The target is the bacterial bifunctional protein PyrR.

Target sequence: MENKILSSVQIKKILEKLSDQVIKEMGDNIVVIGIKRRGAILAKRIKAILDKKTSHSIDSGSLDITLYRDDFSAIGSHPVVSGSELMFDIDDRKILLVDDVLYTGRTVRAAIDQIIDYGRPRLIRLFVLVDRTNCRELPIQPDYTGIRTIVGKNQVVEVRLKEVDGTEDVVIKQKK

Starting nanobody, numbered sequentially rather than by an antibody scheme: EVQLVESGGGLVQAGGSLRLSCVASGITIADDIMAWYRQPPGNERDWVATILDEDTNYADSVKGRFTVSRDNAKNTLYLQMNSLEPEDTATYYCWDNEGDIWGQGTLVTVSS

Predicted structure:
């Protein structure tokens, strides 16, 4: 059994409202960085909205934190090739970090570690589409939230995005 | 002080209807994501319905029977519950997403 708690129309409205709030609070001299996979898709959408609202091109990029965490002991010999795409200088920049679901906070910690390895941003603010409020294992909170949820111990939250999933919604479903 | 206050619960026979109200104070709910949750006796809170502007979503178990709406002038969220069944018995909670604020709940009991 799955219950759709957000539709595609509602996701779009959330990202529009977020973009207005981001411009008001962070200005339009920002960088949008998404955590792969679905955070990166959301970041691209947010960039497109910001480009329209500000009438110029906002820098955006993506992070692949899976390979980064697994290879810490081999970093000295790690190839230059990574799944992360940051084609701009992040020093003294205001970063909007984007992910789909905030669960334990461990993914966000890894992303922040990777960003700090690339440079010294002025600040990092976190947006998540879904905050599972009862699941934190680290002292990490989002600065911007799409929807907050409380889910049971036998339930999971999934964000599905058309670009990678073929359908688009946020669902709560039973865990097996 | 931000508050959500639910009302309209009570005892109703199966097949009956109830309308729940959730009056917000200290915040304006017009642009917020609002939701109804319910907690059946001895169970966890379950999501029931979500509203953002005019767009609504419902749990499969209530779809076609329940309608969420809001009156922005009264700063009030509603849940119209029709064709009530004994399994709809629960404490119903209003919830504001932006503030992460819960109401106190209102008990609905559906007798067979």
């Amino acid at each position: 059994m799955e219950n759709k708690i957000l539709s595609s129309v509602q996701i779009k409205k959330i990202l529009e409202k977020l973009s207005d709030q981001v411009i008001k609070e962070m200005g339009d001299n920002i960088v949008v960085i998404g955590i792969k996979r679905r955070g990166a898709i959301l970041a691209k959408r947010i960039k497109a909205i910001l480009d329209k609202k500000t009438s110029h091109s906002i820098d955006s990029g993506s992070l692949d934190i899976t390979l980064y965490r697994d290879d810490f002991s081999a970093i000295g010999s790690h190839p230059v090739v990574s799944g992360s795409e940051l084609m701009f200088d992040i020093d003294d920049r205001k970063i909007l970090l984007v992910d789909d679901v905030l669960y334990t906070g461990r993914t966000v910690r890894a992303a922040i570690d990777q960003i700090i390895d690339y440079g010294r941003p002025r600040l990092i603010r976190l947006f998540v589409l879904v905050d599972r409020t009862n699941c934190r294992e680290l002292p990490i909170q989002p600065d911007y939230t799409g929807i907050r949820t409380i889910v049971g111990k036998n339930q999971v939250v999934e964000v599905r995005l058309k670009e990678v999933d073929g359908t688009e919604d946020v669902v709560i479903k039973q865990k097996k | 002080e931000v508050q959500l206050v639910e009302s309209g619960g009570g005892l109703v026979q199966a097949g009956g209807s109830l309308r729940l109200s959730c009056v917000a104070s200290g915040i304006t709910i017009a642009d917020d994501i609002m939701a109804w949750y319910r907690q059946p006796p001895g169970n966890e809170r379950d999501w029931v319905a979500t509203i953002l502007d005019e767009d609504t979503n419902y749990a499969d178990s209530v779809k076609g029977r329940f309608t969420v709406s809001r009156d922005n002038a009264k700063n009030t969220l509603y849940l119209q519950m029709n064709s009530l069944e004994p399994e709809d018995t629960a404490t119903y909670y209003c919830w504001d997403n932006e503030g992460d604020i819960w109401g106190q709940g209102t008990l609905v009991t559906v007798s067979s």

All the structures and binding outcomes here are computed, and none has been measured.

The first variant is D31G, in the binder's CDR1, where D31 hydrogen-bonds to target K17 through its backbone. The replacement is predicted to be neutral, so the starting design remains the current lead. Glycine makes the same backbone bond, which probably explains why the carboxylate can go at no apparent cost.

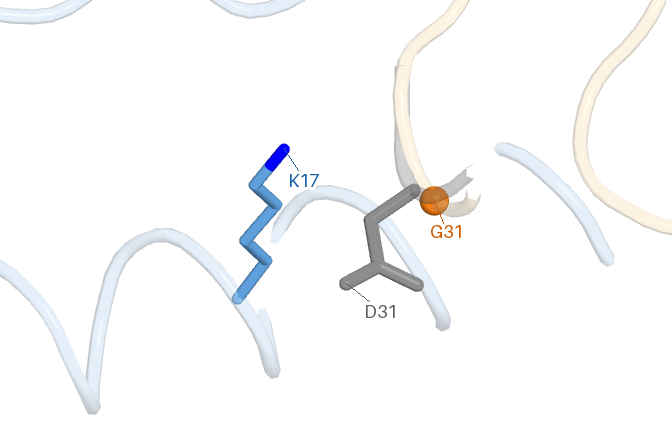
D31G beside target K17, with the old side chain in gray, the new one in orange and the target in blue. Each close-up shows one of several predicted models, with close polar atoms joined by dashes; a bond that most other predictions lack is treated as absent in the text.

Also in CDR1, I33L changes a residue that rests against target I14. Predicted affinity rises, and this variant becomes the current lead. The leucine lies against target I147 instead. The two side chains are equal in size, so the gain likely comes from shape: moving the branch one carbon outward seems to suit the hydrophobic surface between the target's helix and strand.

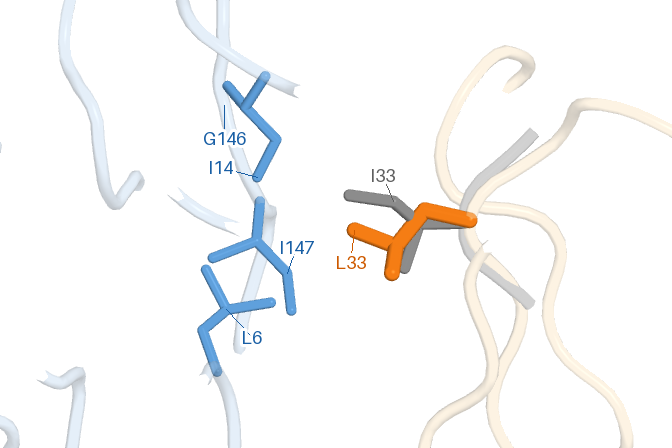
I33L among target L6, I14, G146 and I147.

In CDR2, L52I alters a leucine that leans on Q10 of the target helix. Computed binding goes down sharply, and L52 stays. The variant has no reliably modelled pose, so there are no new contacts to read. Perhaps a branch next to the backbone crowds the helix or distorts the loop.

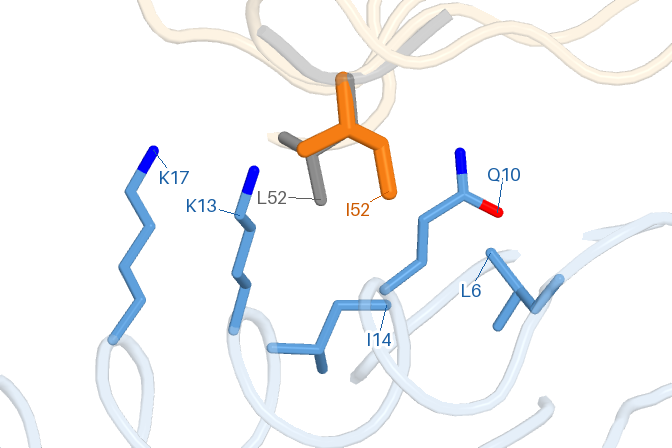
L52I with target L6, Q10, K13, I14 and K17.

L33T puts threonine in place of the leucine touching target I147. This is predicted to be strongly deleterious and is dropped. The binder can no longer be placed with confidence. Threonine is shorter and partly polar, and would plausibly cover this greasy patch poorly.

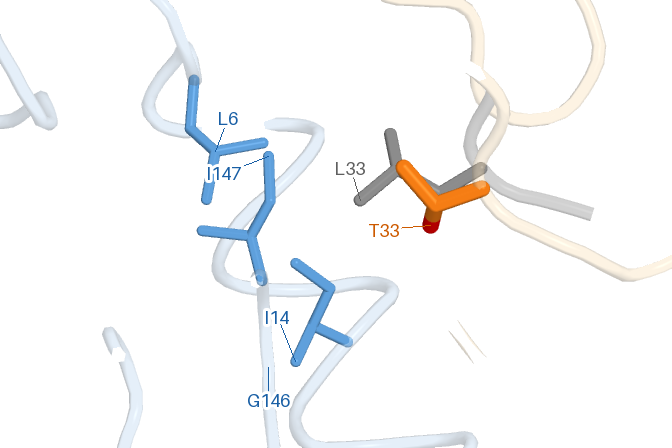
L33T near target L6, I14, G146 and I147.

N97H moves to CDR3. The N97 side chain hydrogen-bonds to the backbone of target G146 and R148 and sits against I147, while its own backbone also bonds to R148. Predicted affinity falls, leaving the current lead in place. Histidine contacts target I14 and G146 but makes none of those bonds, and the binder shifts. Its D31 backbone switches from target K17 to K13, and its L33 from target I147 to Q10. Binder Y37 finds the backbone of target R148, while binder E44 leaves target G152. The ring apparently cannot reproduce the amide's fit to the target main chain.

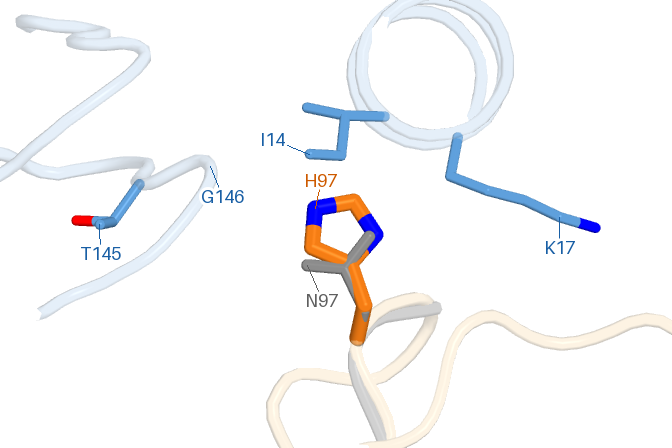
N97H with target I14, K17, T145 and G146, the old binder superimposed on the new pose.

D53E lengthens a CDR2 residue that forms a salt bridge with target K13. Computed binding is essentially unchanged, and D53 is retained. Glutamate keeps the bridge and adds packing against K13. Elsewhere, binder E98 gains a salt bridge to target K17, while binder D31, E44 and W47 lose their contacts with target K17, G152 and K4, respectively. Either acid seems able to serve K13, and the other changes may cancel out.

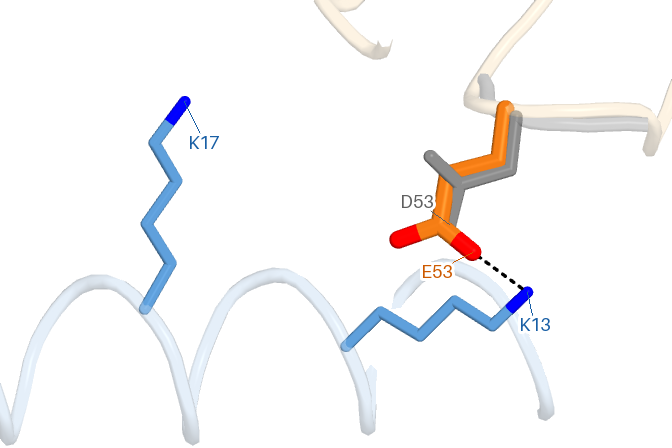
D53E alongside target K13 and K17.

With L33F, an aromatic ring replaces the leucine lying against target I147. Predicted affinity falls steeply, so leucine is kept. No dependable pose emerges. The ring is probably too large or rigid for the space, which, together with the threonine result, suggests a narrow tolerance for size and shape.

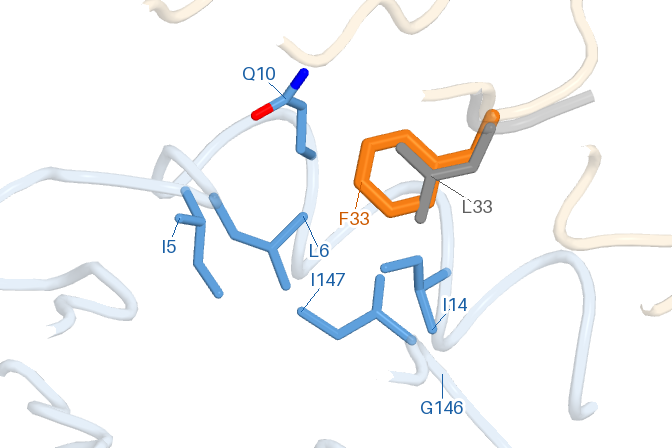
L33F amid target I5, L6, Q10, I14, G146 and I147.

G99A adds a methyl group to a CDR3 glycine that has no persistent contact with the target. Computed binding goes up, making I33L+G99A the current lead. Alanine has no lasting target contact either, but the binder's framework residue Y37 gains a hydrogen bond to target T149. The effect looks indirect: alanine may restrict the loop to a shape that seats the binder better along the target strand.

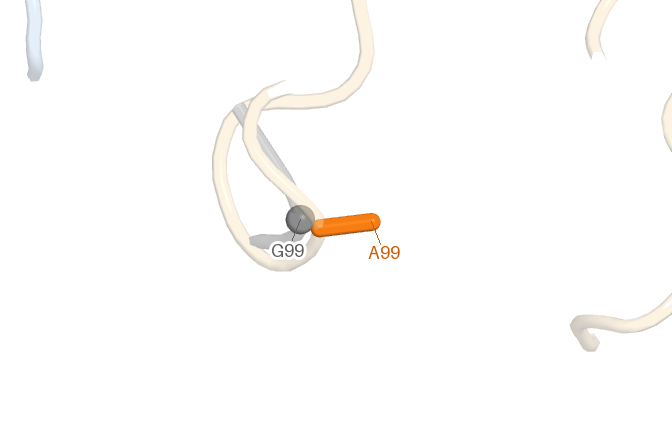
G99A, with no target residue near enough to draw.

N97D puts a charge on the residue that bonds to the backbone of target G146 and R148 and touches I147. The replacement is predicted to be highly deleterious, and N97 stays. Aspartate keeps the I147 contact and the hydrogen bonds to R148, and even adds packing and a salt bridge with that arginine, while binder L52 picks up target K13. However, the bond to G146 disappears, as does the one from binder Y37 to target T149. A carboxylate cannot donate a hydrogen bond to a backbone carbonyl as an amide can, and the new ion pair apparently does not compensate.

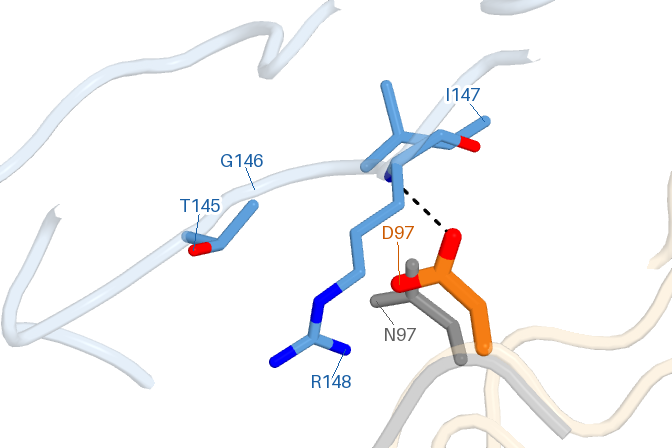
N97D next to target T145, G146, I147 and R148.

L33I restores the original isoleucine, now alongside A99, in place of the leucine contacting target I147. Predicted affinity falls, and the reversion is discarded. The side chain goes back to target I14 and gives up I147. Leucine is thus preferred with either glycine or alanine at 99, supporting the idea that reaching I147 matters.

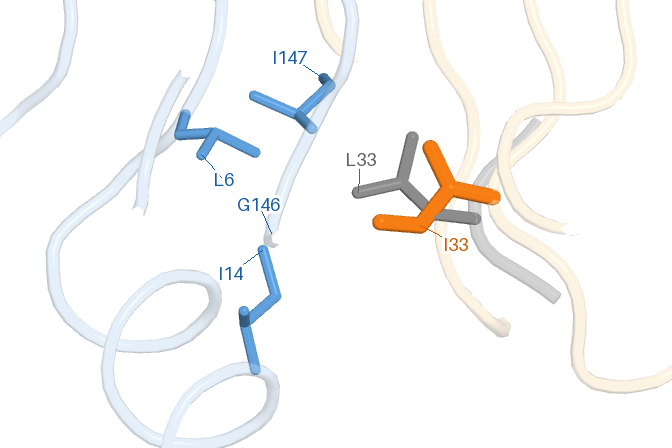
L33I with target L6, I14, G146 and I147.

E54G removes a CDR2 side chain that has no regular partner on the target. Computed binding holds about level, and the current lead keeps E54. Glycine finds no partner either, so this position seems to contribute little, even though it lies between residues that do engage the target.

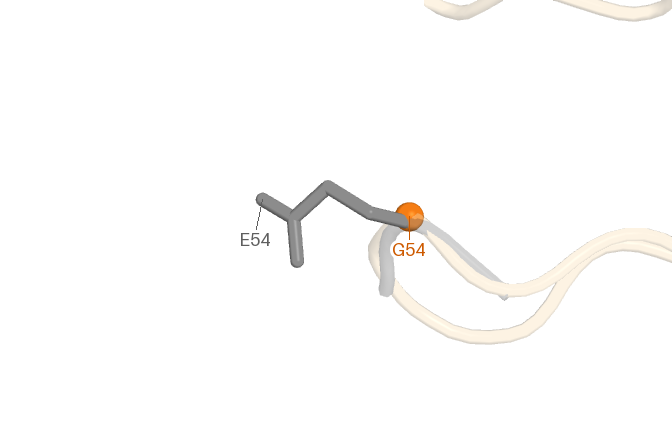
E54G, with no target residue within drawing distance.

N57E changes a CDR2 asparagine that lies against target I5 and hydrogen-bonds both to the I5 backbone and to target Q10. There is a large fall in predicted affinity, and the variant is set aside. Glutamate touches target K4 and I5, but the hydrogen bonds are gone and no salt bridge to K4 appears. It is likely too long for this site, and it lacks the amide's donor group.

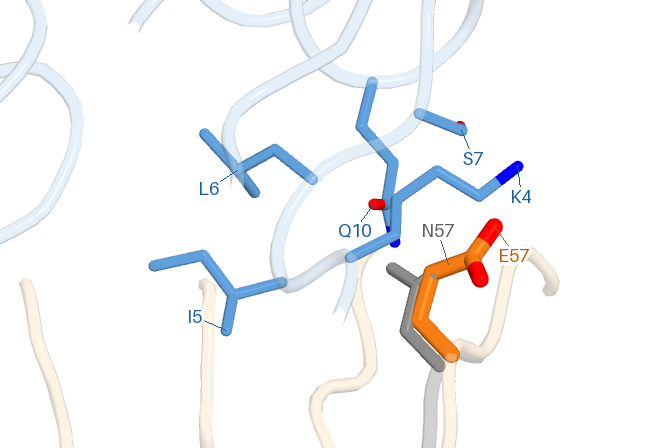
N57E beside target K4, I5, L6, S7 and Q10.

D31W places a bulky indole on the residue whose backbone bonds to target K17. Computed binding goes down, so D31 remains. The backbone bond survives, but the ring gains no contact, and binder Y37 loses its bond to target T149 while binder N57 loses its packing against target I5. Since glycine was tolerated, added bulk is a likelier cause than lost charge, perhaps through a small change in how the binder sits.

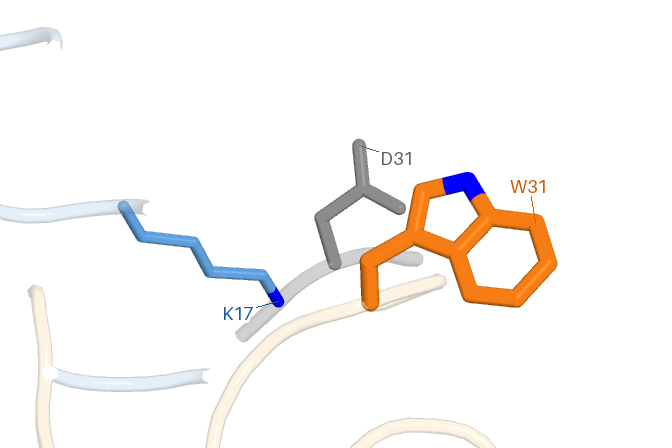
D31W and target K17.

T50Y enlarges a CDR2 threonine that only grazes target I5, L6 and I147. The change is predicted to be severely deleterious and is not carried forward. The modelled complex has no trustworthy arrangement. Light contact need not mean spare room, and tyrosine here probably wedges the two surfaces apart.

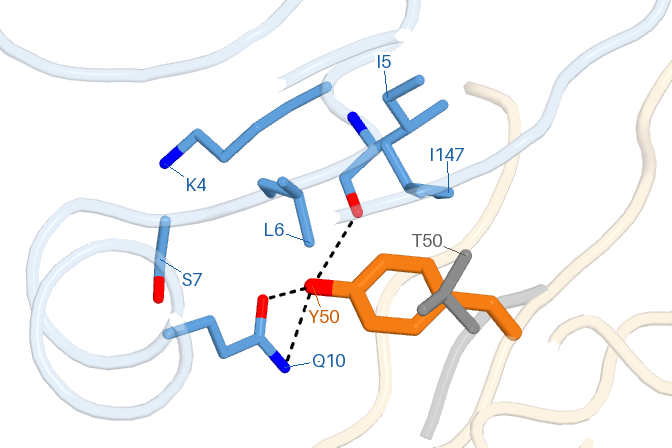
T50Y among target K4, I5, L6, S7, Q10 and I147.

In CDR3, D100P replaces an aspartate that both rests against target R148 and forms a salt bridge with it. Predicted affinity rises, and the current lead becomes I33L+G99A+D100P. Proline gives up the salt bridge but still lies against the arginine. Its ring may hold the loop in a suitable conformation, which could be worth more than an ion pair competing with water.

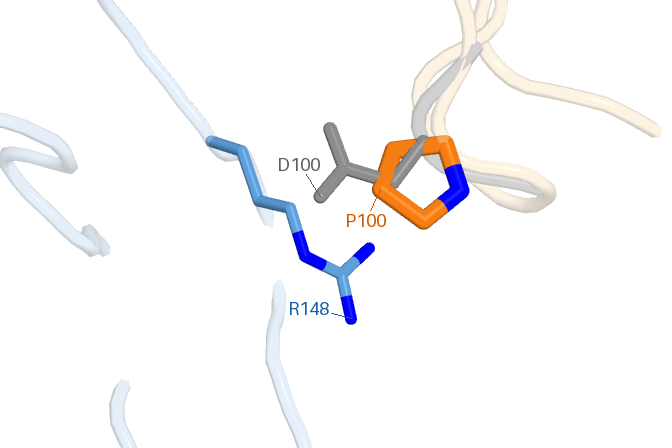
D100P next to target R148.

N57G strips away the side chain that contacts target I5 and bonds to its backbone and to target Q10. Computed binding goes down a long way, and asparagine is retained. Glycine makes no consistent contact with the target. It shares with glutamate the loss of the hydrogen bonds, which points to those bonds as the likely contribution of N57.

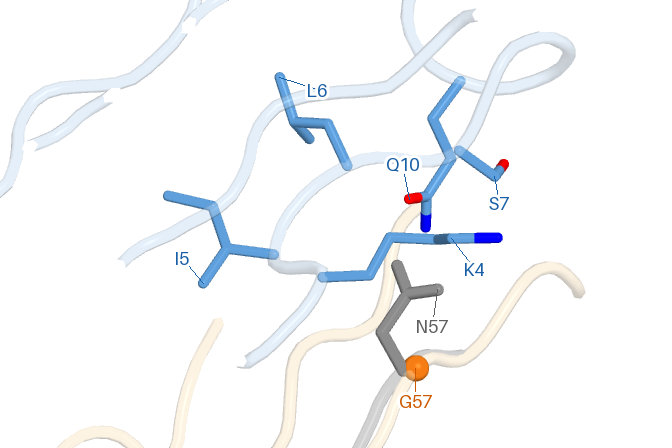
N57G with target K4, I5, L6, S7 and Q10.

The best design overall is I33L+G99A+D100P, with a confidently modelled interface and predicted binding far better than that of the starting nanobody.

Final sequence: EVQLVESGGGLVQAGGSLRLSCVASGITIADDLMAWYRQPPGNERDWVATILDEDTNYADSVKGRFTVSRDNAKNTLYLQMNSLEPEDTATYYCWDNEAPIWGQGTLVTVSS

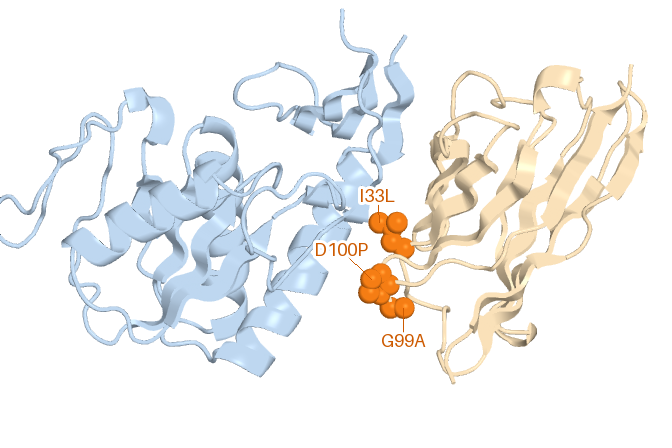
The whole final complex, with the target in pale blue, the binder in pale orange and the side chains that differ from the start as orange spheres.

Against PyrR, the predictions favor a binder that engages the target's main chain with short, neutral amides: N57 at target I5, and N97 at target G146 and R148. They also favor closely fitted aliphatic side chains, with leucine at 33 against target I14 and I147 and leucine at 52 against target Q10 and I14. Position 50 seems to need a small residue, and its threonine bonds to the backbone of target I5 in the final model. In CDR3, alanine at 99 and proline at 100 are preferred, probably because they stiffen the loop.

Around this core, binder D53 and D55 pair with target K13, and glutamate does about as well at 53. Binder W47 covers target N3 to I5, while binder Y37, D60, W95 and W102 meet target T149, N3, R148 and I150, respectively, although these positions and D55 are untested. Glycine is tolerated at 31 and 54 but brings no gain. The predictions argue against large aromatics at 31, 33 and 50, against beta-branched residues at 33 and 52, and against giving up either asparagine, even for an acid that could pair with a nearby positive charge.